A minibinder against ribonuclease VapC from Aquibium

The starting design was a 63-residue, three-helix minibinder that lay against a largely helical face of Aquibium ribonuclease VapC. Structures and outcomes here were all computed, with variants judged by their predicted interfaces rather than by experiment.

Target: MELVADTSAFVAIYRNEEAAGPCAQALARATRIFIPASCRVEAALLRRPGNDFFEWFRRFTSIPAYGSADLTEGVIDAATTAARFYGKGSGHPARLNFGDCLVYAVAKQRDLPLLFVGDDFVHTDITPALSLET

Starting design: MAKLVAALIRAFQYDTAEERAEIMIEEFLEYVENNKDESPEEIEEALEILLKLIELSKEADEQ

Predicted complex (target, then binder):
């Protein structure tokens, strides 16, 4: 099974949060995992003194099963549409921020489920990868 | 099993494939010891995931 993975899934695994196990199983069972290019920058911004998250993230995501999902013109068009419909200020309960719109667009353009943690995408039409694990 | 898989993936924090494999095997053996009543299918799946991640860990070092 192929999926798109949001940064939140990797944070949950690294920090051993409640969702760490489900996220890890989804990643281990997937045949192809696409990481939106914007998430690689986000992971670097999460770097803190005494926090090796970015180093772990780079090592784990360097394996051949992982591919980067580029921010093509098609993805950008979908992200701007998502911002208008789901974005903060749209009135929609999804309230997607800048990065969320890009992640959403990558998943929609590839027609793949999204692996994420938290409420950011719950009110969108995205297919959650974790719901497919049950 | 979910906690086992998360622990295996977190082992990528270690610098060498040998160190990662050692940690992964220890986690797997602890899982088997604590889950002796699991179905053979569950244990087989856990073993398949272990072997896959050990191989992927070696590939990460070759990049």
């Amino acid at each position: 099974m192929e999926l798109v993975a949001d940064t939140s899934a990797f944070v949950a695994i690294y920090r051993n949060e409640e969702a760490a196990g489900p996220c890890a199983q989804a990643l281990a069972r997937a045949t192809r995992i696409f990481i939106p290019a914007s998430c690689r920058v986000e992971a670097a911004l999460l770097r803190r003194p005494g926090n090796d998250f970015f180093e772990w993230f780079r090592r784990f995501t360097s394996i051949p099963a992982y591919g980067s999902a580029d921010l093509t013109e098609g993805v950008i068009d979908a992200a701007t549409t998502a911002a208008r419909f789901y974005g903060k200020g749209s009135g929609h309960p999804a309230r997607l921020n800048f990065g969320d719109c890009l992640v959403y667009a990558v998943a929609k353009q590839r027609d793949l489920p999204l692996l994420f943690v938290g409420d950011d995408f719950v009110h969108t039409d995205i297919t959650p990868a974790l719901s497919l694990e049950t | 099993m979910a906690k086992l898989v998360a622990a295996l993936i977190r082992a990528f924090q270690y610098d060498t494939a040998e160190e990662r494999a050692e940690i992964m095997i220890e986690e797997f053996l602890e899982y088997v010891e604590n889950n002796k009543d699991e179905s053979p299918e569950e244990i087989e799946e856990a073993l398949e995931i272990l072997l896959k991640l050990i191989e992927l860990s070696k590939e990460a070092d070759e990049q």

The binder's first helix made most of the contacts, running from target Gly21 and Gln25 across Trp56 and Phe60 to Arg59. Binder Asp15 formed a salt bridge with that arginine, while the third helix reached target Arg29 and Ile63.

V5I + F12L changed binder Val5, which packed against target Ala24 and Gln25, and Phe12, which lay on target Arg59 and Phe60. The modelled interaction became much weaker. No reliable pose emerged, possibly because of crowding at position 5, the missing ring at 12, or both.

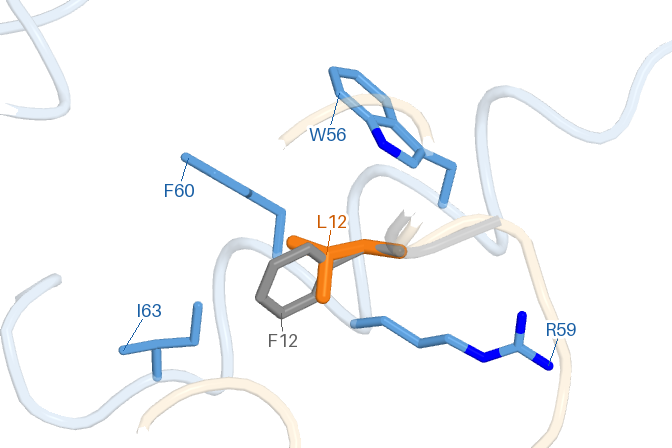
F12L beside target Trp56, Arg59, Phe60 and Ile63, with the old side chain gray, the new one orange and target residues blue. These views use one predicted model apiece and draw its polar contacts as dashes; the text follows the consensus of the predictions, so the two can differ.

In K52I + A60V, binder Lys52 had only grazed target Ala28, and Ala60 had grazed Arg59, Ser62 and Ile63. The pair ranked lower. Val60 packed against target Arg59, but Ile52 found no lasting partner and binder Val5 lost target Gln25, which may have outweighed the gain.

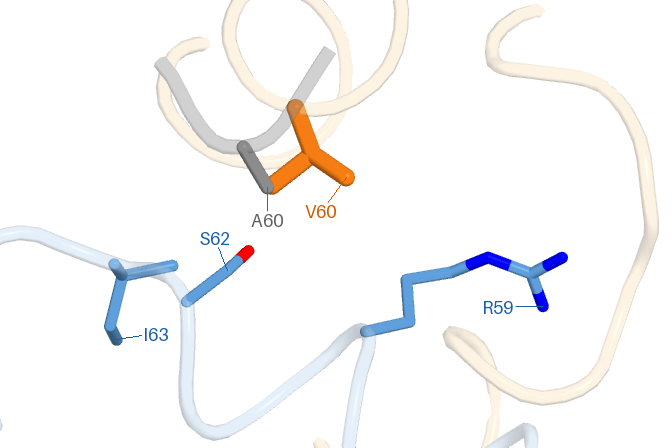
A60V near target Arg59, Ser62 and Ile63.

V5T + R10K altered binder Val5, on target Ala24 and Gln25, and Arg10, which packed against target Ile13, Tyr14 and Asn16 and hydrogen-bonded to Asn16 and the Ile13 backbone. This was expected to reduce affinity sharply. The binder could not be placed confidently. Lysine keeps the charge but probably cannot reproduce arginine's hydrogen bonds, and threonine adds polarity to a nonpolar contact.

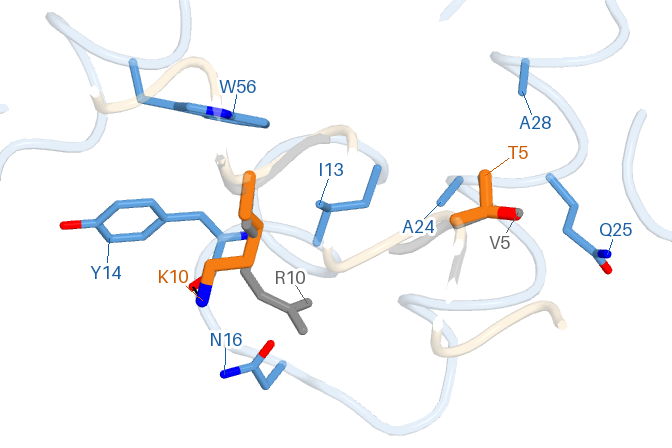
R10K and V5T with target Ile13, Tyr14, Asn16, Ala24 and Gln25.

R20D + K52T replaced binder Arg20, which rested against target Arg59 despite their like charges, and Lys52, at the edge of target Ala28. The variant ranked far lower. It had no dependable pose, although aspartate might seem the better partner for arginine; the long side chain's packing may have mattered more than its charge.

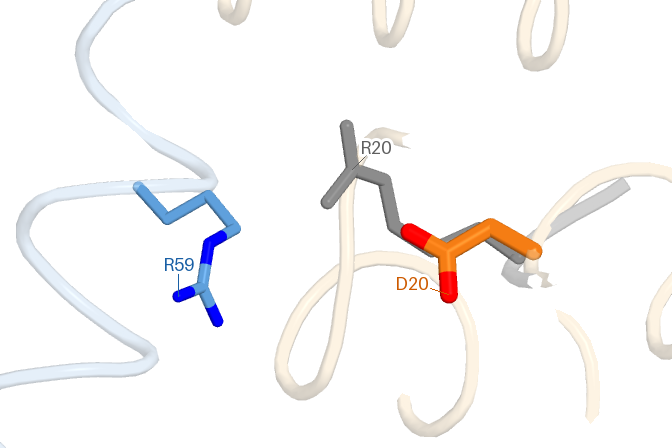
R20D near target Arg59, with the variant laid onto the earlier design's pose.

K52R + L56Y revisited binder Lys52, beside target Ala28, and changed Leu56, which packed on target Ile63. The modelled interaction grew stronger, making this the running best. Arg52 hydrogen-bonded to the target's Ala28 backbone, and Tyr56 covered both Ile63 and Pro64. Binder Ile9, Ile49 and Gln63 also gained contacts, while Val5 lost target Gln25 and Gln13 and Asp15 lost their bonds to target Arg59. The larger side chains plausibly anchored the third helix better.

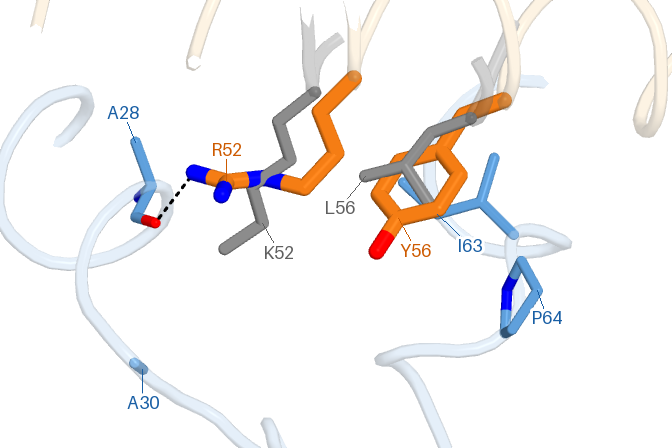
L56Y and K52R with target Ala28, Ile63 and Pro64.

F12T + E45D shortened binder Phe12, now against target Arg59, Phe60 and Ile63, and Glu45, the salt-bridge partner of target Arg29. These substitutions were expected to hurt badly. No credible pose remained. Threonine offers little nonpolar surface, and aspartate may not reach the arginine.

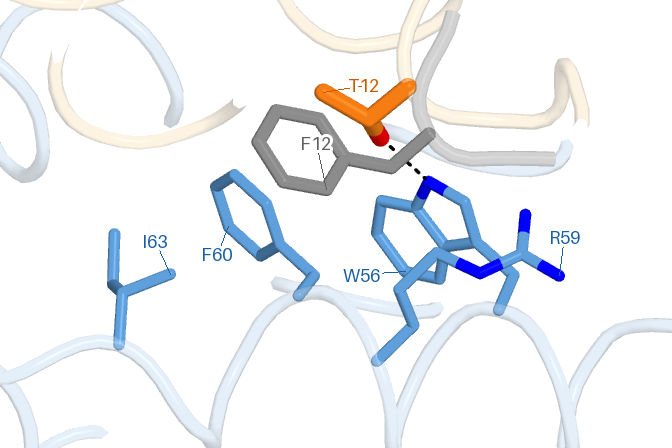
F12T facing target Trp56, Arg59, Phe60 and Ile63.

A2Q + F12L + Q13K involved binder Ala2, on target Gly21 and Gln25; Phe12, on Arg59, Phe60 and Ile63; and Gln13, which brushed Trp56 and Arg59. Predicted affinity fell steeply. Gln2 added target Pro22 and a hydrogen bond to Gln25, and Lys13 packed on Trp56. Leu12 kept its backbone bond to target Arg59 but packed only against Phe60, and binder Gln63 lost its bond to target Ser62. The additions apparently could not make up for these losses.

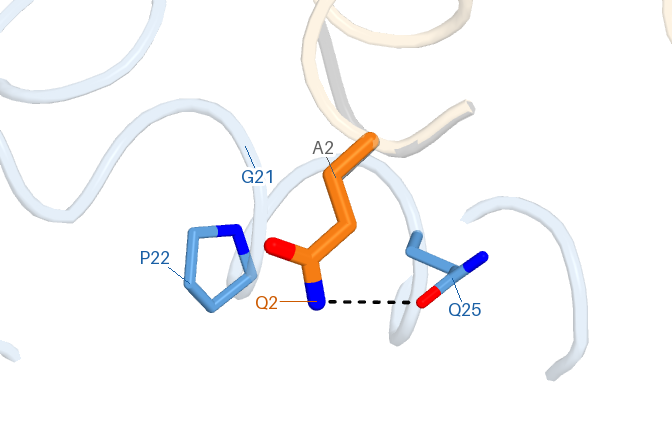
A2Q beside target Gly21, Pro22 and Gln25.

M1N + V5I + R10V changed binder Met1, loosely near target Gln25 and Arg29; Val5, on Ala24; and Arg10, bonded to Ile13 and Asn16. The combination ranked much lower. Its placement was unreliable, perhaps because valine has neither arginine's reach nor its side-chain hydrogen bonds, though V5I again shared the suspicion.

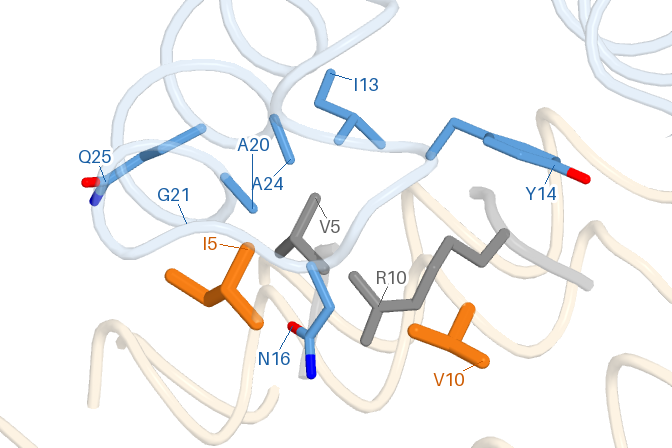
R10V and V5I with target Ile13, Tyr14, Asn16, Ala24 and Gln25.

In R20Q + E59Q + Q63R, binder Arg20 had leaned on target Arg59, Glu59 had skimmed Pro64, and Gln63 had hydrogen-bonded to the Ser62 backbone. The modelled interaction weakened. Gln20 and Gln59 made only glancing contact and Arg63 made none that persisted. The lost packing and hydrogen bond likely cost more than binder Gln13 recovered by bonding to target Arg59 again.

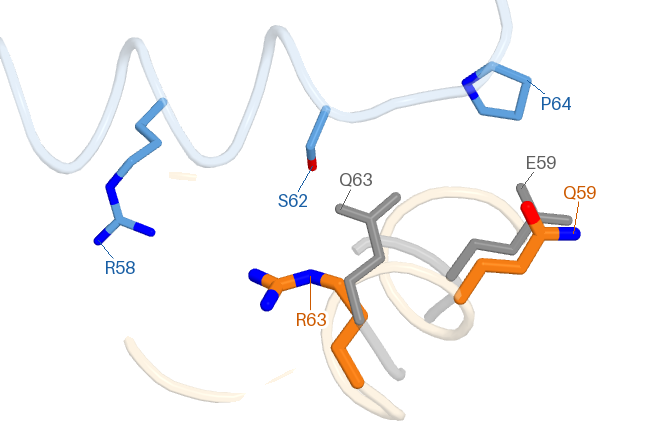
Q63R and E59Q near target Arg58, Ser62 and Pro64.

L53Y + A60I enlarged binder Leu53, just within reach of target Phe60, and Ala60, marginally touching target Arg59 and Ser62. This was expected to enhance affinity greatly, and it became the running best. Tyr53 packed against target Phe60 and Ile60 against Arg59. Binder Gln13 packed on target Trp56, and both it and Asp15 regained their bonds to Arg59, though binder Gln63 let go of target Ser62. The added bulk probably filled gaps. Since valine at 60 had also reached Arg59 in a lower-ranked variant, that contact alone did not explain the gain.

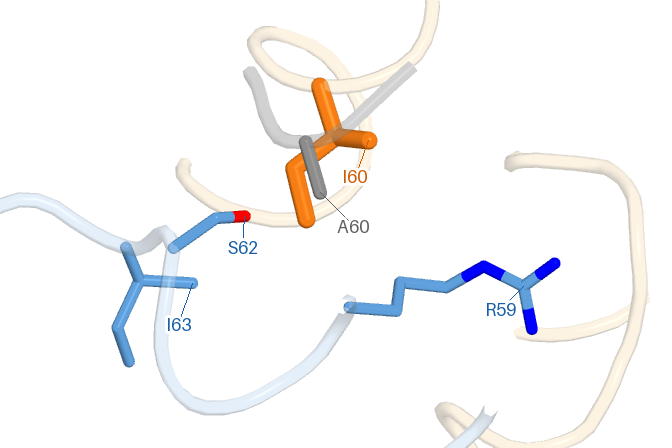
A60I beside target Arg59, Ser62 and Ile63.

I25T + E33K changed binder Ile25 and Glu33, second-helix residues with no regular target contact. The ranking stayed about level, and the running best was kept. The new residues also stayed clear of the target, and the loss of binder Gln13's packing on target Trp56 seemed to matter little.

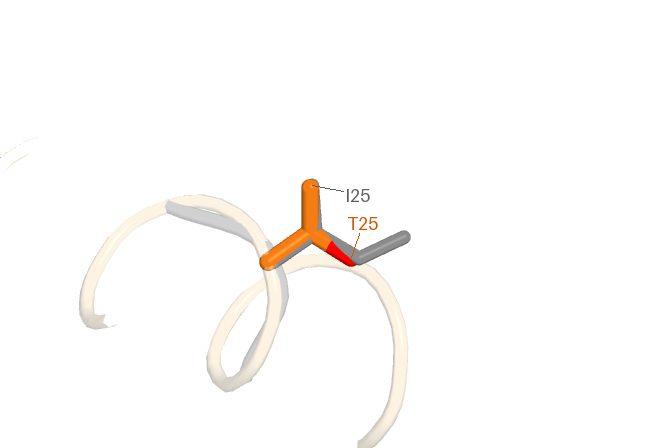
I25T, with no target residue close enough to draw.

F12D + R20Y + E45Q replaced binder Phe12, on target Arg59, Phe60 and Ile63; Arg20, on Arg59; and Glu45, paired with Arg29. The modelled interaction was far weaker. No pose could be trusted. Putting a charge against a hydrophobic patch while removing a salt bridge was a likely cause.

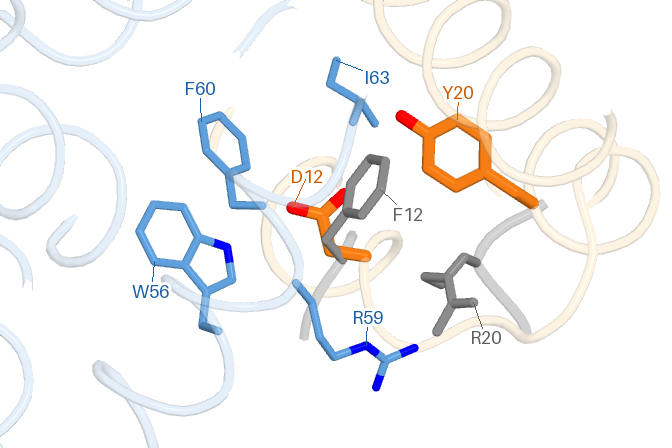
F12D and R20Y with target Trp56, Arg59, Phe60 and Ile63.

With E33K + E62Q, neither binder glutamate had been in steady contact with the target. The pair was expected to leave affinity essentially unchanged and was not carried forward. Lys33 and Gln62 made no lasting contacts either, suggesting that charge at these positions mattered little.

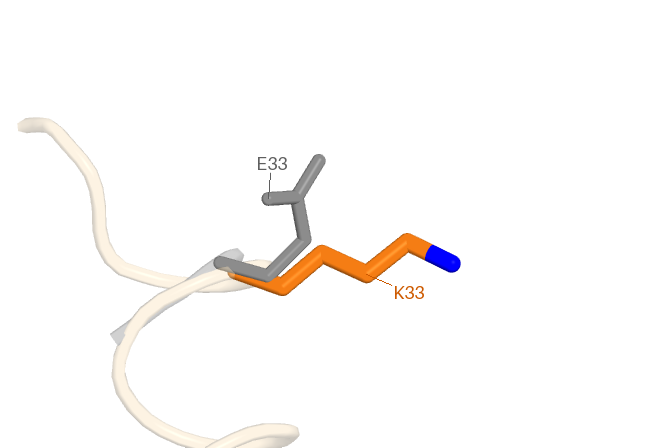
E33K, too far from the target for any of its residues to be drawn.

I9V + Y14H + Y53F changed binder Ile9, nestled among target Ile13, Ala24, Trp56 and Phe60; binder Tyr14, with a backbone hydrogen bond to target Arg59; and Tyr53, on target Phe60. The variant ranked far below the running best. Val9 no longer reached target Ala24, His14 lost the bond, and binder Ile49 came off target Ala28, although Phe53 packed on both Ala28 and Phe60. The smaller side chain at 9 may have loosened the central packing.

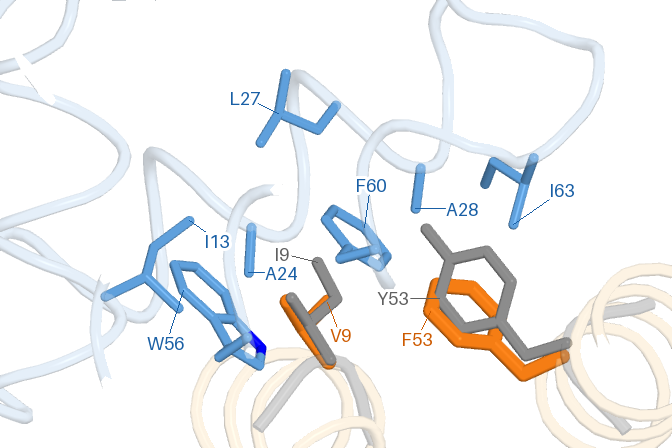
I9V and Y53F among target Ile13, Ala24, Ala28, Trp56 and Phe60.

R10V + I49G cut back binder Arg10, bonded to target Ile13 and Asn16, and Ile49, which packed on target Ala28. A large drop in affinity was predicted. The binder had no confident placement. Besides giving up those contacts, the variant put glycine in a helix, which may have destabilized it.

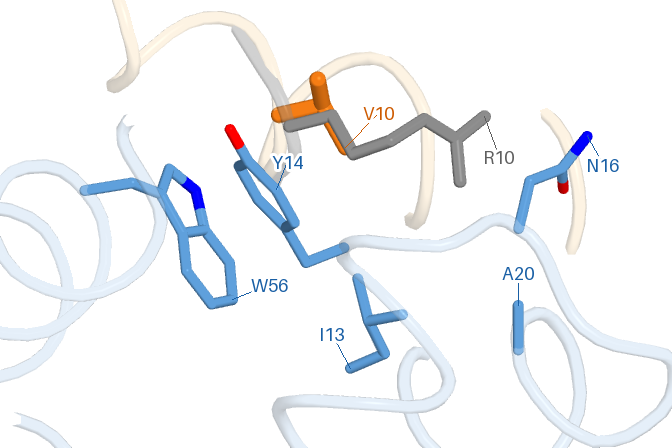
R10V near target Ile13, Tyr14 and Asn16.

A6N + R10W changed binder Ala6, against target Ala20, and Arg10, on target Ile13, Tyr14 and Asn16. This was expected to hurt considerably. Asn6 only skimmed its neighbors, and Trp10 packed on target Tyr14 and Trp56 without arginine's hydrogen bonds. Binder Tyr56 and Ile60 gained contacts, but Ile9, Gln13 and Tyr14 lost some. Bulk seemed a poor replacement for polar anchoring.

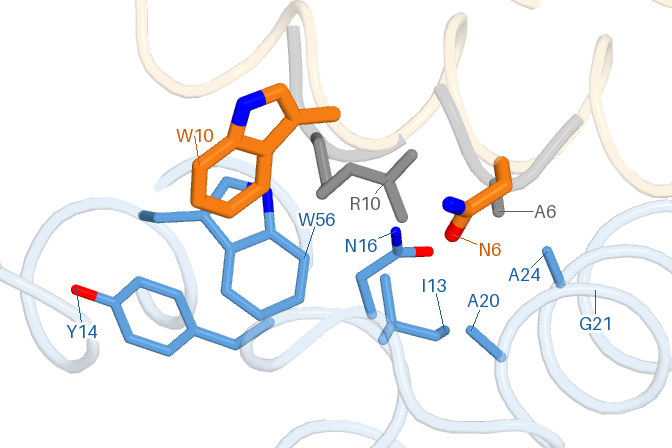
R10W and A6N with target Ile13, Tyr14, Asn16, Ala20 and Trp56.

L29N + E42T + E59I altered binder Leu29 and Glu42, neither steadily touching the target, and Glu59, at the fringe of target Pro64. The variant ranked higher and became the running best. Asn29 and Thr42 stayed off the target, and Ile59 still only brushed Pro64. Binder Ile60 gained target Ser62 while Gln13 lost target Trp56, so the contacts offered no clear explanation.

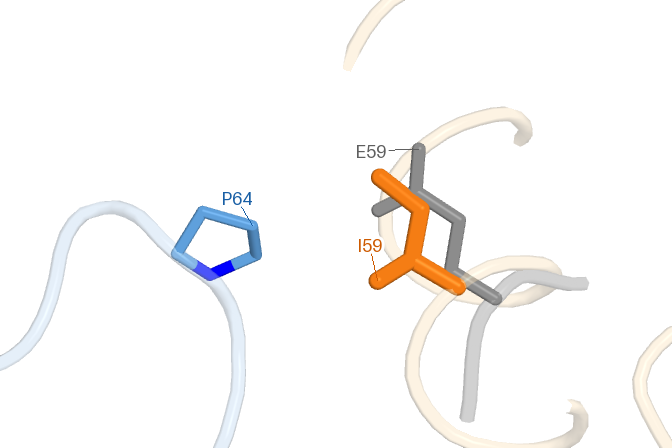
E59I beside target Pro64.

That variant was the best overall, carrying L29N + E42T + K52R + L53Y + L56Y + E59I + A60I. It had a confidently predicted interface and ranked far above the start.

Final design: MAKLVAALIRAFQYDTAEERAEIMIEEFNEYVENNKDESPETIEEALEILLRYIEYSKIIDEQ

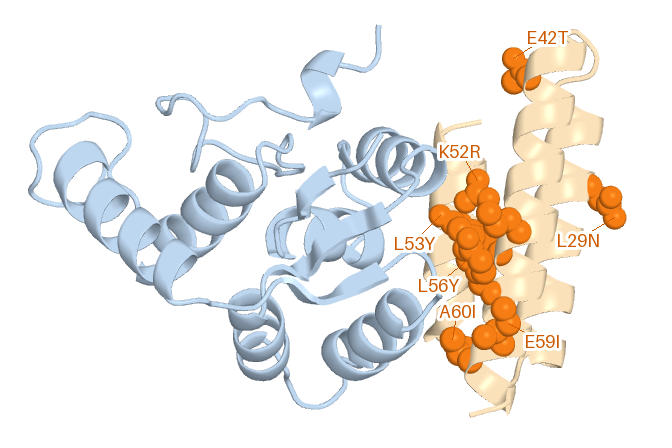
The final complex, with the target pale blue, the binder pale orange and side chains that differ from the start as orange spheres.

The predictions favored keeping the binder's first helix intact: small Ala6 and Val5 against target Ala20 and Ala24, Ile9 among Ile13, Trp56 and Phe60, Arg10 bonding to Asn16 and the Ile13 backbone, and aromatic Phe12 across Arg59, Phe60 and Ile63. They also favored retaining acidic binder Asp15 and Glu45 opposite target Arg59 and Arg29. On the third helix they preferred large side chains, with Ile49 and Arg52 at target Ala28, Tyr53 on Phe60, Tyr56 on Ile63 and Pro64, and Ile60 on Arg59, Ser62 and Ile63.

Substitutions at binder positions 5, 10, 12, 20 and 45 appeared only in lower-ranked variants, even when conservative, so the predictions argued against them, and especially against losing the hydrogen bonds at 10 or the ring at 12. Positions 25, 33 and 62 looked tolerant. Every variant combined substitutions, so these preferences for individual positions remain inferences.